# Binder substitutions at the interface with a ferritin-like domain-containing protein

The target was a ferritin-like domain-containing protein.

Target sequence: MENSATLSNTMYDILKVIGRHAKFLYDTTDTYIEDAEKANKKQLADTWRKIKSDKLCHVNLLKDALENEIYGR

Starting minibinder sequence: SPEEEAEAAEEKRTIHEIAKTVIRLIELMTDPGVDPADLARAIDRLKDLSSRLSPKMAALKPVLTEFIGFYSARLAKLQ

The two are predicted to dock like this:
């Protein structure tokens, strides 16, 4: 039975996208929201908040996908 | 061969620990009540796993370096 722990391309892809999403969430979106608020651009700030919420949703989807890859689904 | 089976099992275990630690870090980063000590320990765990990467797993190094740098910057802001 093949139970190799060799890193598959699919696991590597999931980890890289999680990392890019995490960087955007915690390094970029809060700054962009603050910039828009300071510029009195409420609609733009709300747009960034929606994008932040979508990216959090994507991280949770990828977390589930990573768990499935680990446990063999 | 037994040696290949042991190496494959070790690689699987290492990948699982990395994945679990990344999942833990995501959870800690979304928790508004995060204890900085818990975050620091998870970051240190990821550093340790990164330092133990085999040559076959070297492709993960840039990804883990990005995670470590990002989470460390967040930790510094909490302290």
């Amino acid at each position: 039975m093949e139970n190799s722990a060799t890193l598959s391309n699919t696991m590597y892809d999931i980890l890289k996208v999680i990392g890019r999403h995490a960087k955007f969430l915690y390094d970029t979106t809060d700054t962009y929201i603050e910039d828009a608020e300071k510029a009195n651009k409420k609609q733009l700030a709300d747009t960034w908040r929606k994008i932040k919420s979508d990216k959090l949703c994507h991280v949770n989807l990828l977390k589930d996908a990573l768990e499935n890859e680990i446990y063999g689904r | 061969s037994p040696e290949e089976e042991a190496e494959a099992a070790e690689e699987k275990r290492t990948i699982h620990e990395i994945a679990k630690t990344v999942i833990r870090l995501i959870e800690l980063m979304t928790d508004p009540g995060v204890d900085p000590a818990d975050l620091a320990r998870a970051i240190d765990r990821l550093k340790d796993l990164s330092s133990r990467l085999s040559p076959k797993m070297a492709a993960l190094k840039p990804v883990l370096t990005e995670f470590i740098g990002f989470y460390s910057a967040r930790l510094a802001k909490l302290q």

All structures and effects on binding were computed rather than measured, and reflect how a structure prediction model judged the interface.

## The rims near target Thr6 and Tyr26

The first candidate carried Ala8Val in binder helix 1, where the alanine only grazed target Ser4 and Ala5. Predicted affinity was essentially unchanged, and the starting sequence remained the working design. The valine rested against target Ala5 and the binder shifted, gaining contacts with target Ala22 and Tyr71 while losing some with Met11, Leu66 and Ile70. These changes may have offset one another.

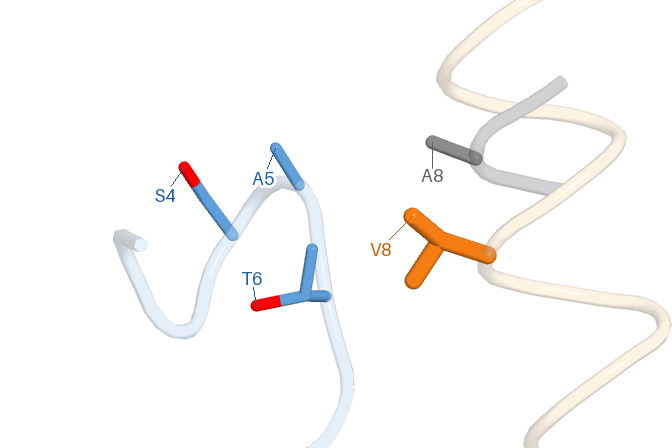
Ala8Val beside target Ser4, Ala5 and Thr6, with the old side chain in gray, the new one in orange and target residues in blue. Each close-up shows one of several predicted models, with close polar atoms joined by dashes; the discussion ignores those that don't recur across predictions.

Phe70Ala removed a ring in binder helix 3 that lay against target Ala22 and Tyr26. The substitution was predicted to stabilize the complex greatly and entered the working design. The alanine still touched target Ala22. Binder Met29 reached target Leu25 and Val59, and binder Lys12 reached target Thr6, although contacts with target Met11 and Tyr12 were lost. The ring had probably been too bulky to let the helices settle together.

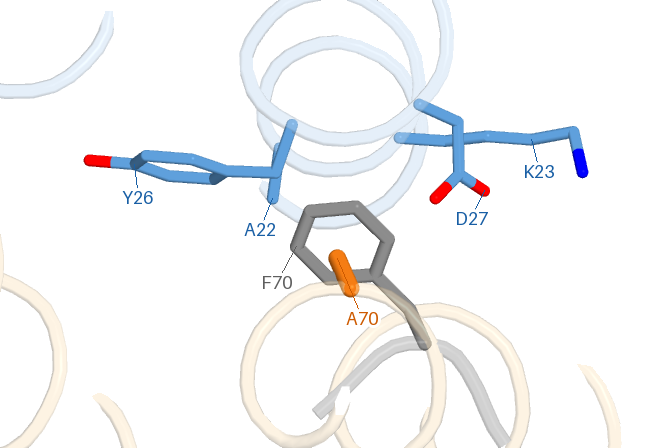
Phe70Ala with target Ala22, Lys23, Tyr26 and Asp27.

Ile15His + Arg74Asp replaced a helix 1 isoleucine that touched target Thr6 and Leu7 and a helix 3 arginine that lay against target Tyr26. The modelled interaction got weaker, and the pair was dropped. The histidine kept only target Leu7, the aspartate still met Tyr26, and the contacts just gained by binder Lys12 and Met29 disappeared. Either a polar ring beside leucine or a short acid beside tyrosine could have been responsible.

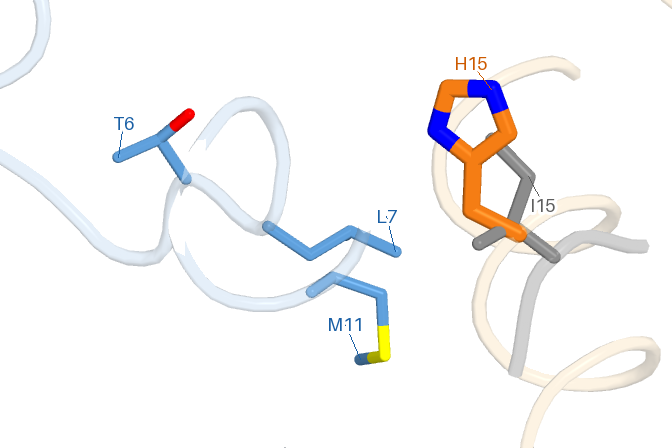
Ile15His with target Thr6, Leu7 and Met11.

## Helix 1 opposite target Lys63

Glu27Arg reversed a negative binder charge that sat close to the like charge of target Glu67. No appreciable change in affinity was expected, so the glutamate stayed. The arginine formed a salt bridge with target Glu67 but also approached the positive target Lys63, plausibly exchanging one repulsion for another.

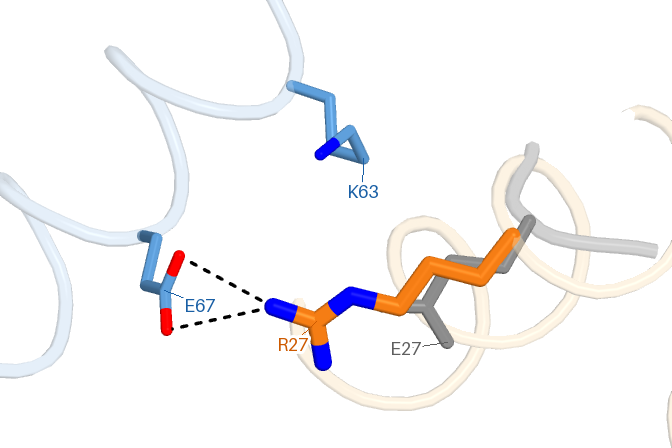
Glu27Arg with target Lys63 and Glu67.

Ile26Lys altered a binder side chain nestled against target Ile18, Val59 and Lys63. It was predicted to destabilize the complex severely and was not kept. The binder could no longer be placed reliably, so no new contacts could be assigned. A likely cause was the cost of burying a charge among nonpolar side chains, next to another lysine.

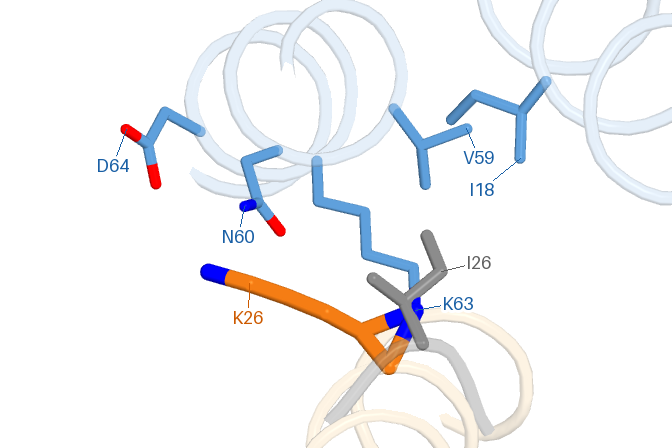
Ile26Lys with target Ile18, Val59, Asn60, Lys63 and Asp64.

## Helices 1 and 3 along the target's helical face

Phe67Ile exchanged a helix 3 ring, which contacted target Ile18 and Gly19, for a smaller branched side chain. The modelled interaction got much stronger, and this candidate became the working design. The isoleucine sat over target Gly19, binder Val22 reached target Ile18, and binder Glu66 formed a hydrogen bond to the backbone of target Arg20. Glycine lets a neighboring helix approach closely, and the smaller residue may have taken better advantage of that.

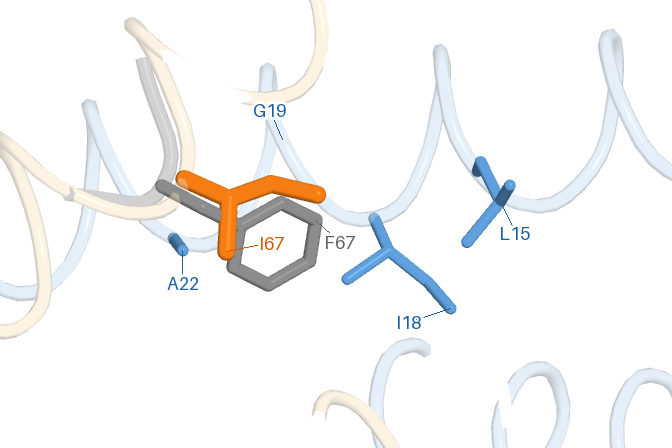
Phe67Ile with target Leu15, Ile18, Gly19 and Ala22.

His16Trp enlarged a helix 1 residue that scarcely reached target Ile70. The predicted stability of the complex held level, and the histidine was retained. The tryptophan made fuller contact with target Ile70, but extra surface at this spot apparently added little.

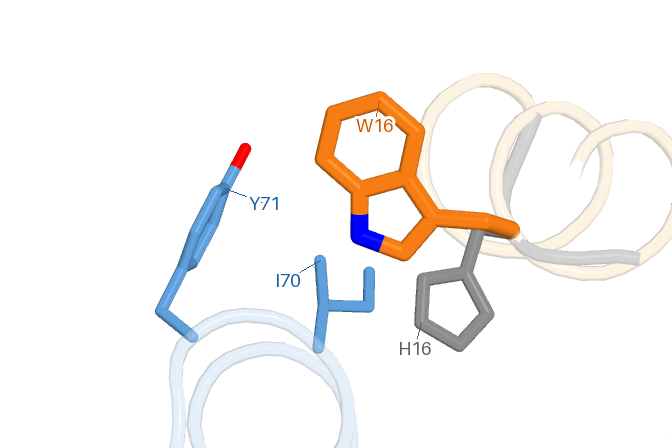
His16Trp with target Ile70 and Tyr71.

In helix 3, Val63Tyr replaced a valine seated among target Tyr12, Leu15 and Lys16. It was expected to reduce affinity sharply and was discarded. The tyrosine kept target Tyr12 and Lys16 but lost Leu15. Contacts rearranged along the helix, and binder Glu66 lost its hydrogen bond, suggesting that the ring did not fit the valine's space.

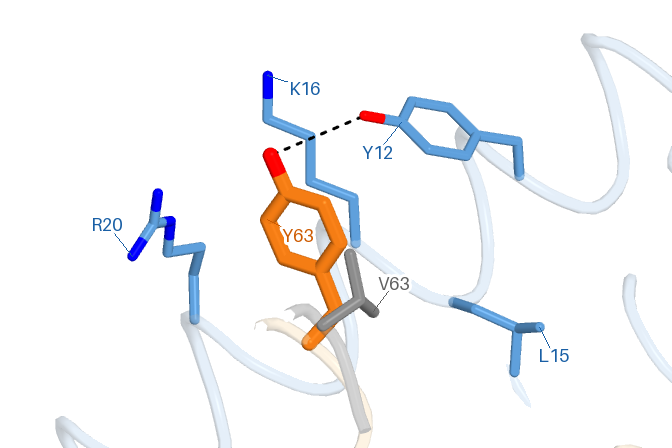
Val63Tyr with target Tyr12, Leu15, Lys16 and Arg20.

Lys20Ile + Val22Met changed two helix 1 residues: the lysine lay along target Ile70 and Tyr71, and the valine touched target Leu15, Ile18 and Leu66. Together they were predicted to destabilize the complex greatly, and neither was kept. The isoleucine hardly reached the lysine's partners, and the methionine retained only target Leu15. Both sites lost packing, so either could have driven the result.

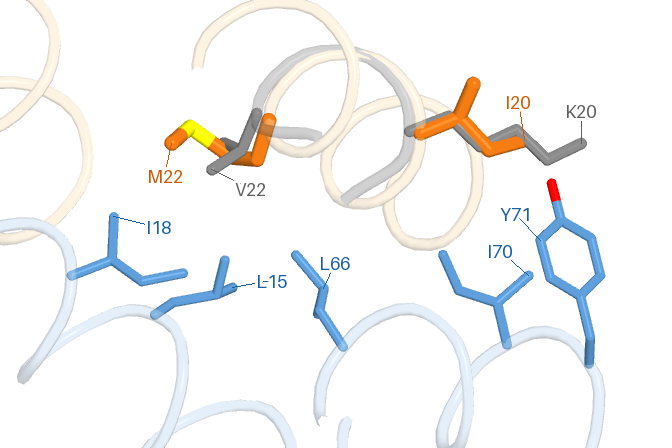
Lys20Ile + Val22Met with target Leu15, Ile18, Leu66, Ile70 and Tyr71.

Glu27Ile removed the charge from the binder glutamate that leaned on target Lys63 near Glu67. The modelled interaction was about as strong as before, and the working design stood. The isoleucine preserved the contact with target Lys63. Taken with the arginine candidate, this suggested that charge at binder position 27 mattered little.

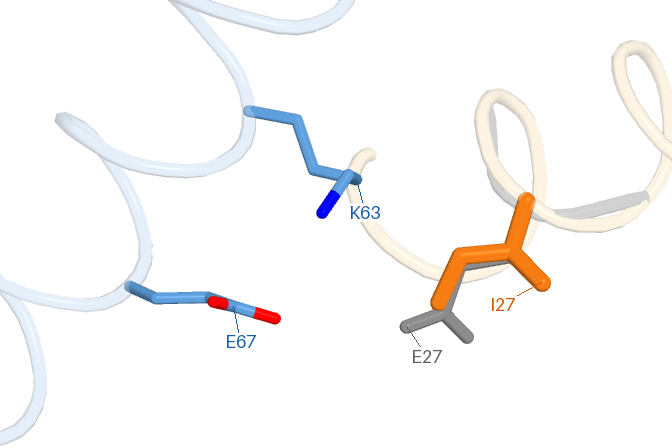
Glu27Ile with target Lys63 and Glu67.

Met29Val + Val63Leu shortened a helix 1 residue resting on target Tyr26 and lengthened the helix 3 valine among target Tyr12, Leu15 and Lys16. Expected affinity stayed about the same, and the pair was not adopted. Binder Val29 only brushed target Tyr26, while binder Leu63 kept all the partners of the old valine. Leucine thus seemed to fit where tyrosine had not, although opposing effects of the two substitutions could not be excluded.

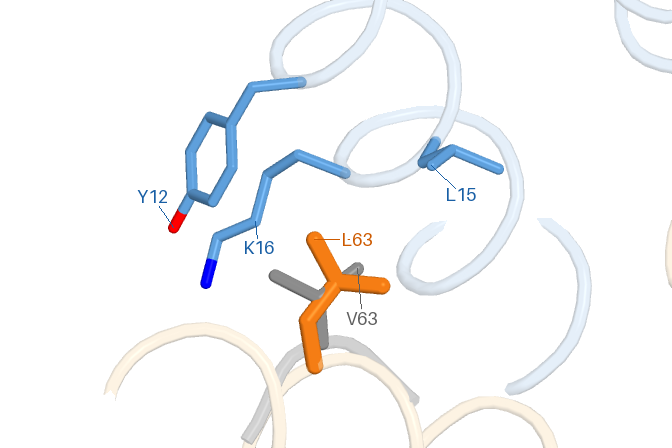
Val63Leu with target Tyr12, Leu15 and Lys16.

## Binder position 19 and the periphery

Ala19Trp + Ile26Met replaced a helix 1 alanine facing target Leu66 and Ile70, along with the isoleucine against target Ile18, Val59 and Lys63. The modelled interaction got much weaker, and both were set aside. The methionine kept the isoleucine's partners. The tryptophan touched target Leu7, Met11, Leu15 and Ile70, while binder Lys20 lost target Ile70 and binder Glu66 lost target Arg20 and Lys23. The large ring may have wedged the chains apart, though the methionine could also have contributed.

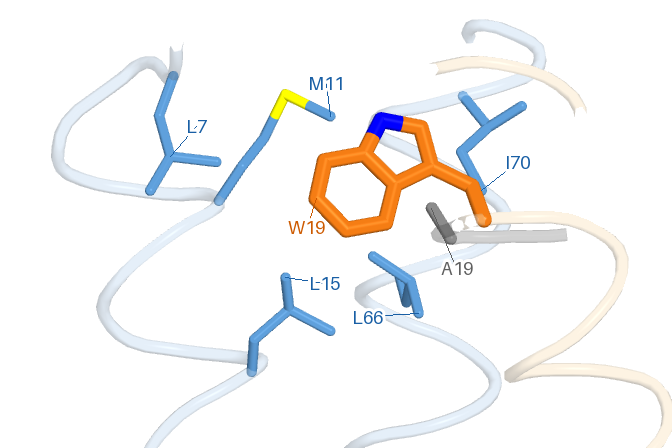
Ala19Trp with target Leu7, Met11, Leu15, Leu66 and Ile70.

Ala19Phe + Ala59Tyr put rings at the same helix 1 site and at a helix 3 alanine in marginal contact with target Tyr12. This combination was expected to reduce affinity greatly and was not carried forward. The phenylalanine added target Leu7, Met11 and Leu15 to the alanine's partners, and the tyrosine met target Leu7 and Tyr12. Binder Ile15, Lys20 and Glu66 each lost an interaction, consistent with crowding by one or both rings.

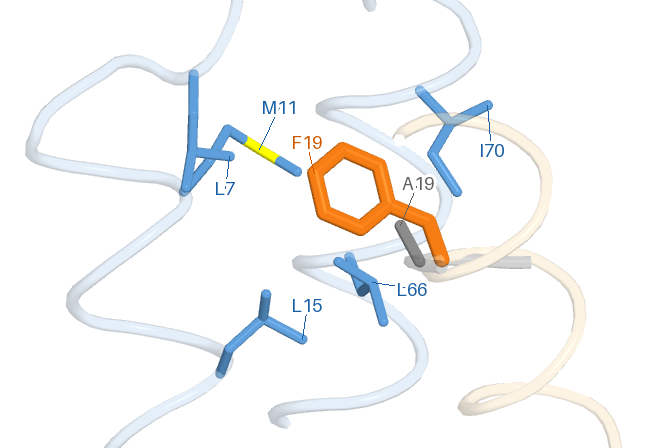
Ala19Phe with target Leu7, Met11, Leu15, Leu66 and Ile70.

Lys12Arg conserved the charge of a helix 1 residue that skimmed the target loop at Ala5 and Thr6. It was predicted to leave stability much as it was, and the lysine stayed. The arginine made firmer contact with target Thr6, probably too far toward the edge of the interface to matter.

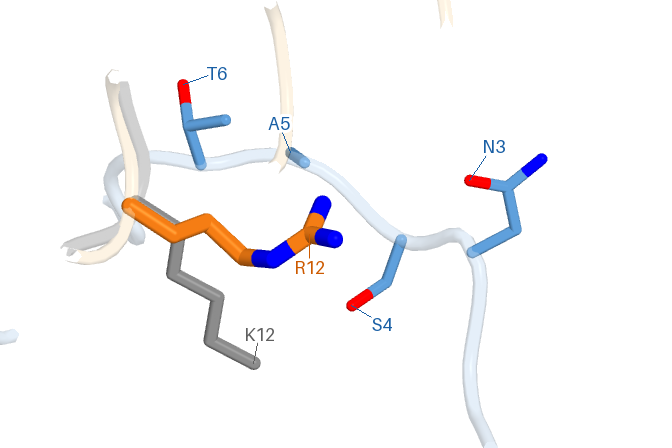
Lys12Arg with target Asn3, Ser4, Ala5 and Thr6.

Met57Leu changed a binder loop residue in contact with target Leu7. The modelled interaction was little affected, so the working design was unchanged. The leucine held the same contact, and binder Glu11 gained a hydrogen bond to target Thr6. The two similarly sized nonpolar side chains appeared interchangeable here.

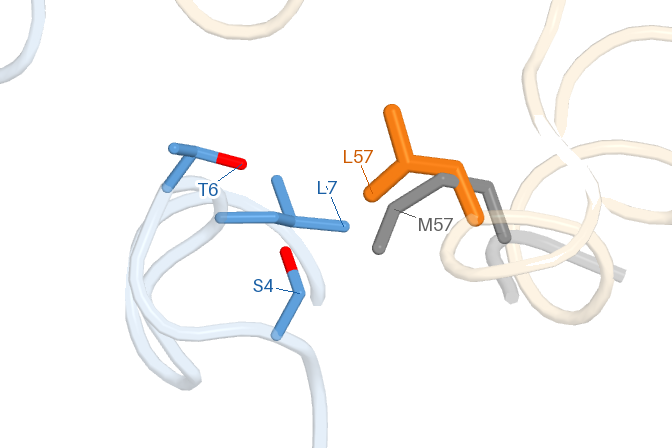
Met57Leu with target Ser4, Thr6 and Leu7.

Ala19Ile, made on its own, enlarged the binder alanine opposite target Leu66 and Ile70. It was predicted to destabilize the complex and was rejected. The isoleucine kept both partners and added target Met11 and Leu15, while binder Glu66 lost its hydrogen bond. That bond had also disappeared with Met29Val + Val63Leu at no evident cost, so crowding at position 19 was the likelier explanation.

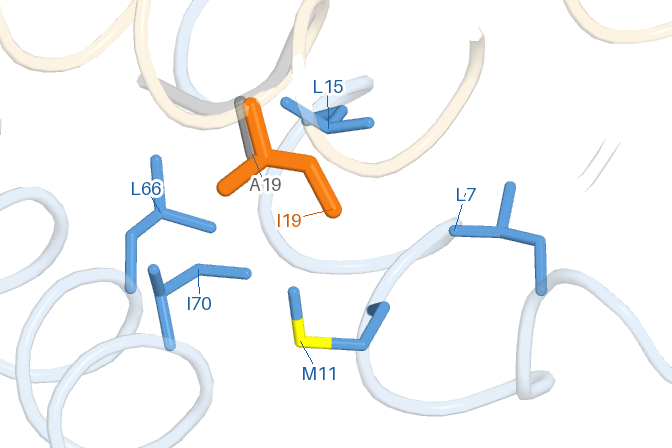
Ala19Ile with target Leu7, Met11, Leu15, Leu66 and Ile70.

Glu11Asp + Met29Ala shortened two helix 1 residues, a glutamate that grazed target Thr6 and the methionine on target Tyr26. The pair was expected to enhance affinity and joined the working design. The aspartate still made only slight contact with target Thr6, and the alanine still met Tyr26. Binder Met57 moved from target Leu7 to Thr6, and binder Ala73 reached target Asp27. Less bulk near target Tyr26 may have allowed a closer fit, but the contacts gave no clear explanation, and neither substitution was tested alone.

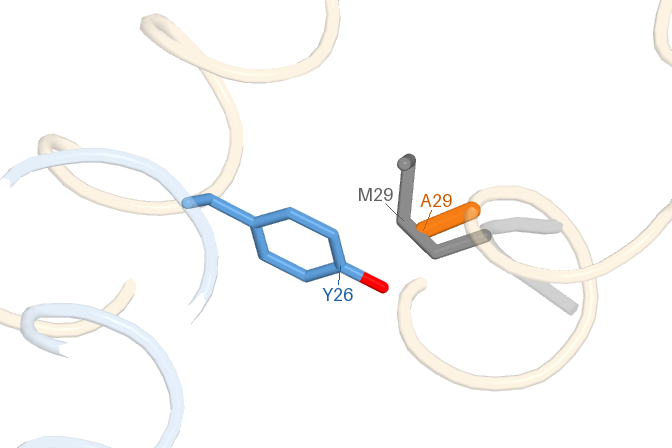
Met29Ala with target Tyr26.

## The interface as a whole

The best design carried Glu11Asp + Met29Ala + Phe67Ile + Phe70Ala. Its interface was predicted with confidence, and its modelled interaction was much stronger than that of the starting binder.

Final sequence: SPEEEAEAAEDKRTIHEIAKTVIRLIELATDPGVDPADLARAIDRLKDLSSRLSPKMAALKPVLTEIIGAYSARLAKLQ

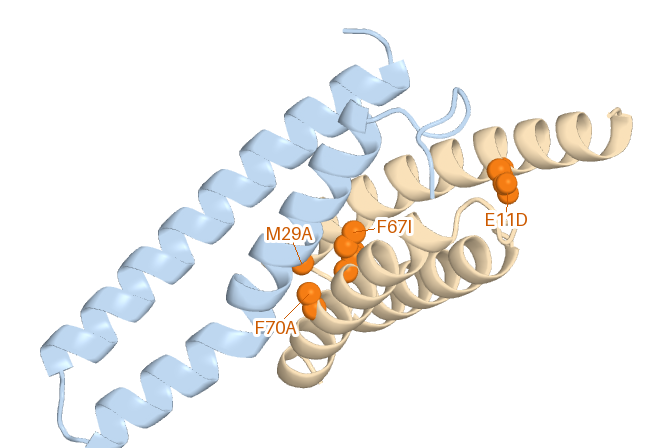
The final complex, with the target in pale blue, the binder in pale orange and side chains that differ from the start as orange spheres.

The predictions favored two binder helices lying close to the target through small and medium nonpolar side chains. On helix 1, binder Ala19 faced target Met11, Leu66 and Ile70, and every candidate that enlarged it fared worse. Binder Val22, Ile23 and Ile26 covered the patch formed by target Leu15, Ile18, Val59, Lys63 and Leu66, while binder Ile15 met the target loop at Thr6 and Leu7. On helix 3, the preferred residues were valine, or possibly leucine, at position 63, isoleucine at 67 over target Gly19, and alanine at 70 against target Ala22. Alanine also sufficed at binder position 29.

Polar residues bordered this core. Binder Glu66 and Lys77 formed salt bridges with target Arg20 and Asp30, respectively, and binder Lys20 and Arg74 lay against target Tyr71 and Tyr26, although none of these contributions was isolated. The substitutions tried at binder positions 8, 12, 16, 27 and 57 made little difference.

The predictions argued against a buried lysine at binder position 26, added bulk at 19, and aromatic rings at 63, 67 and 70. Larger side chains often touched more of the target without raising predicted affinity, and the favored binder presented a compact, largely aliphatic face.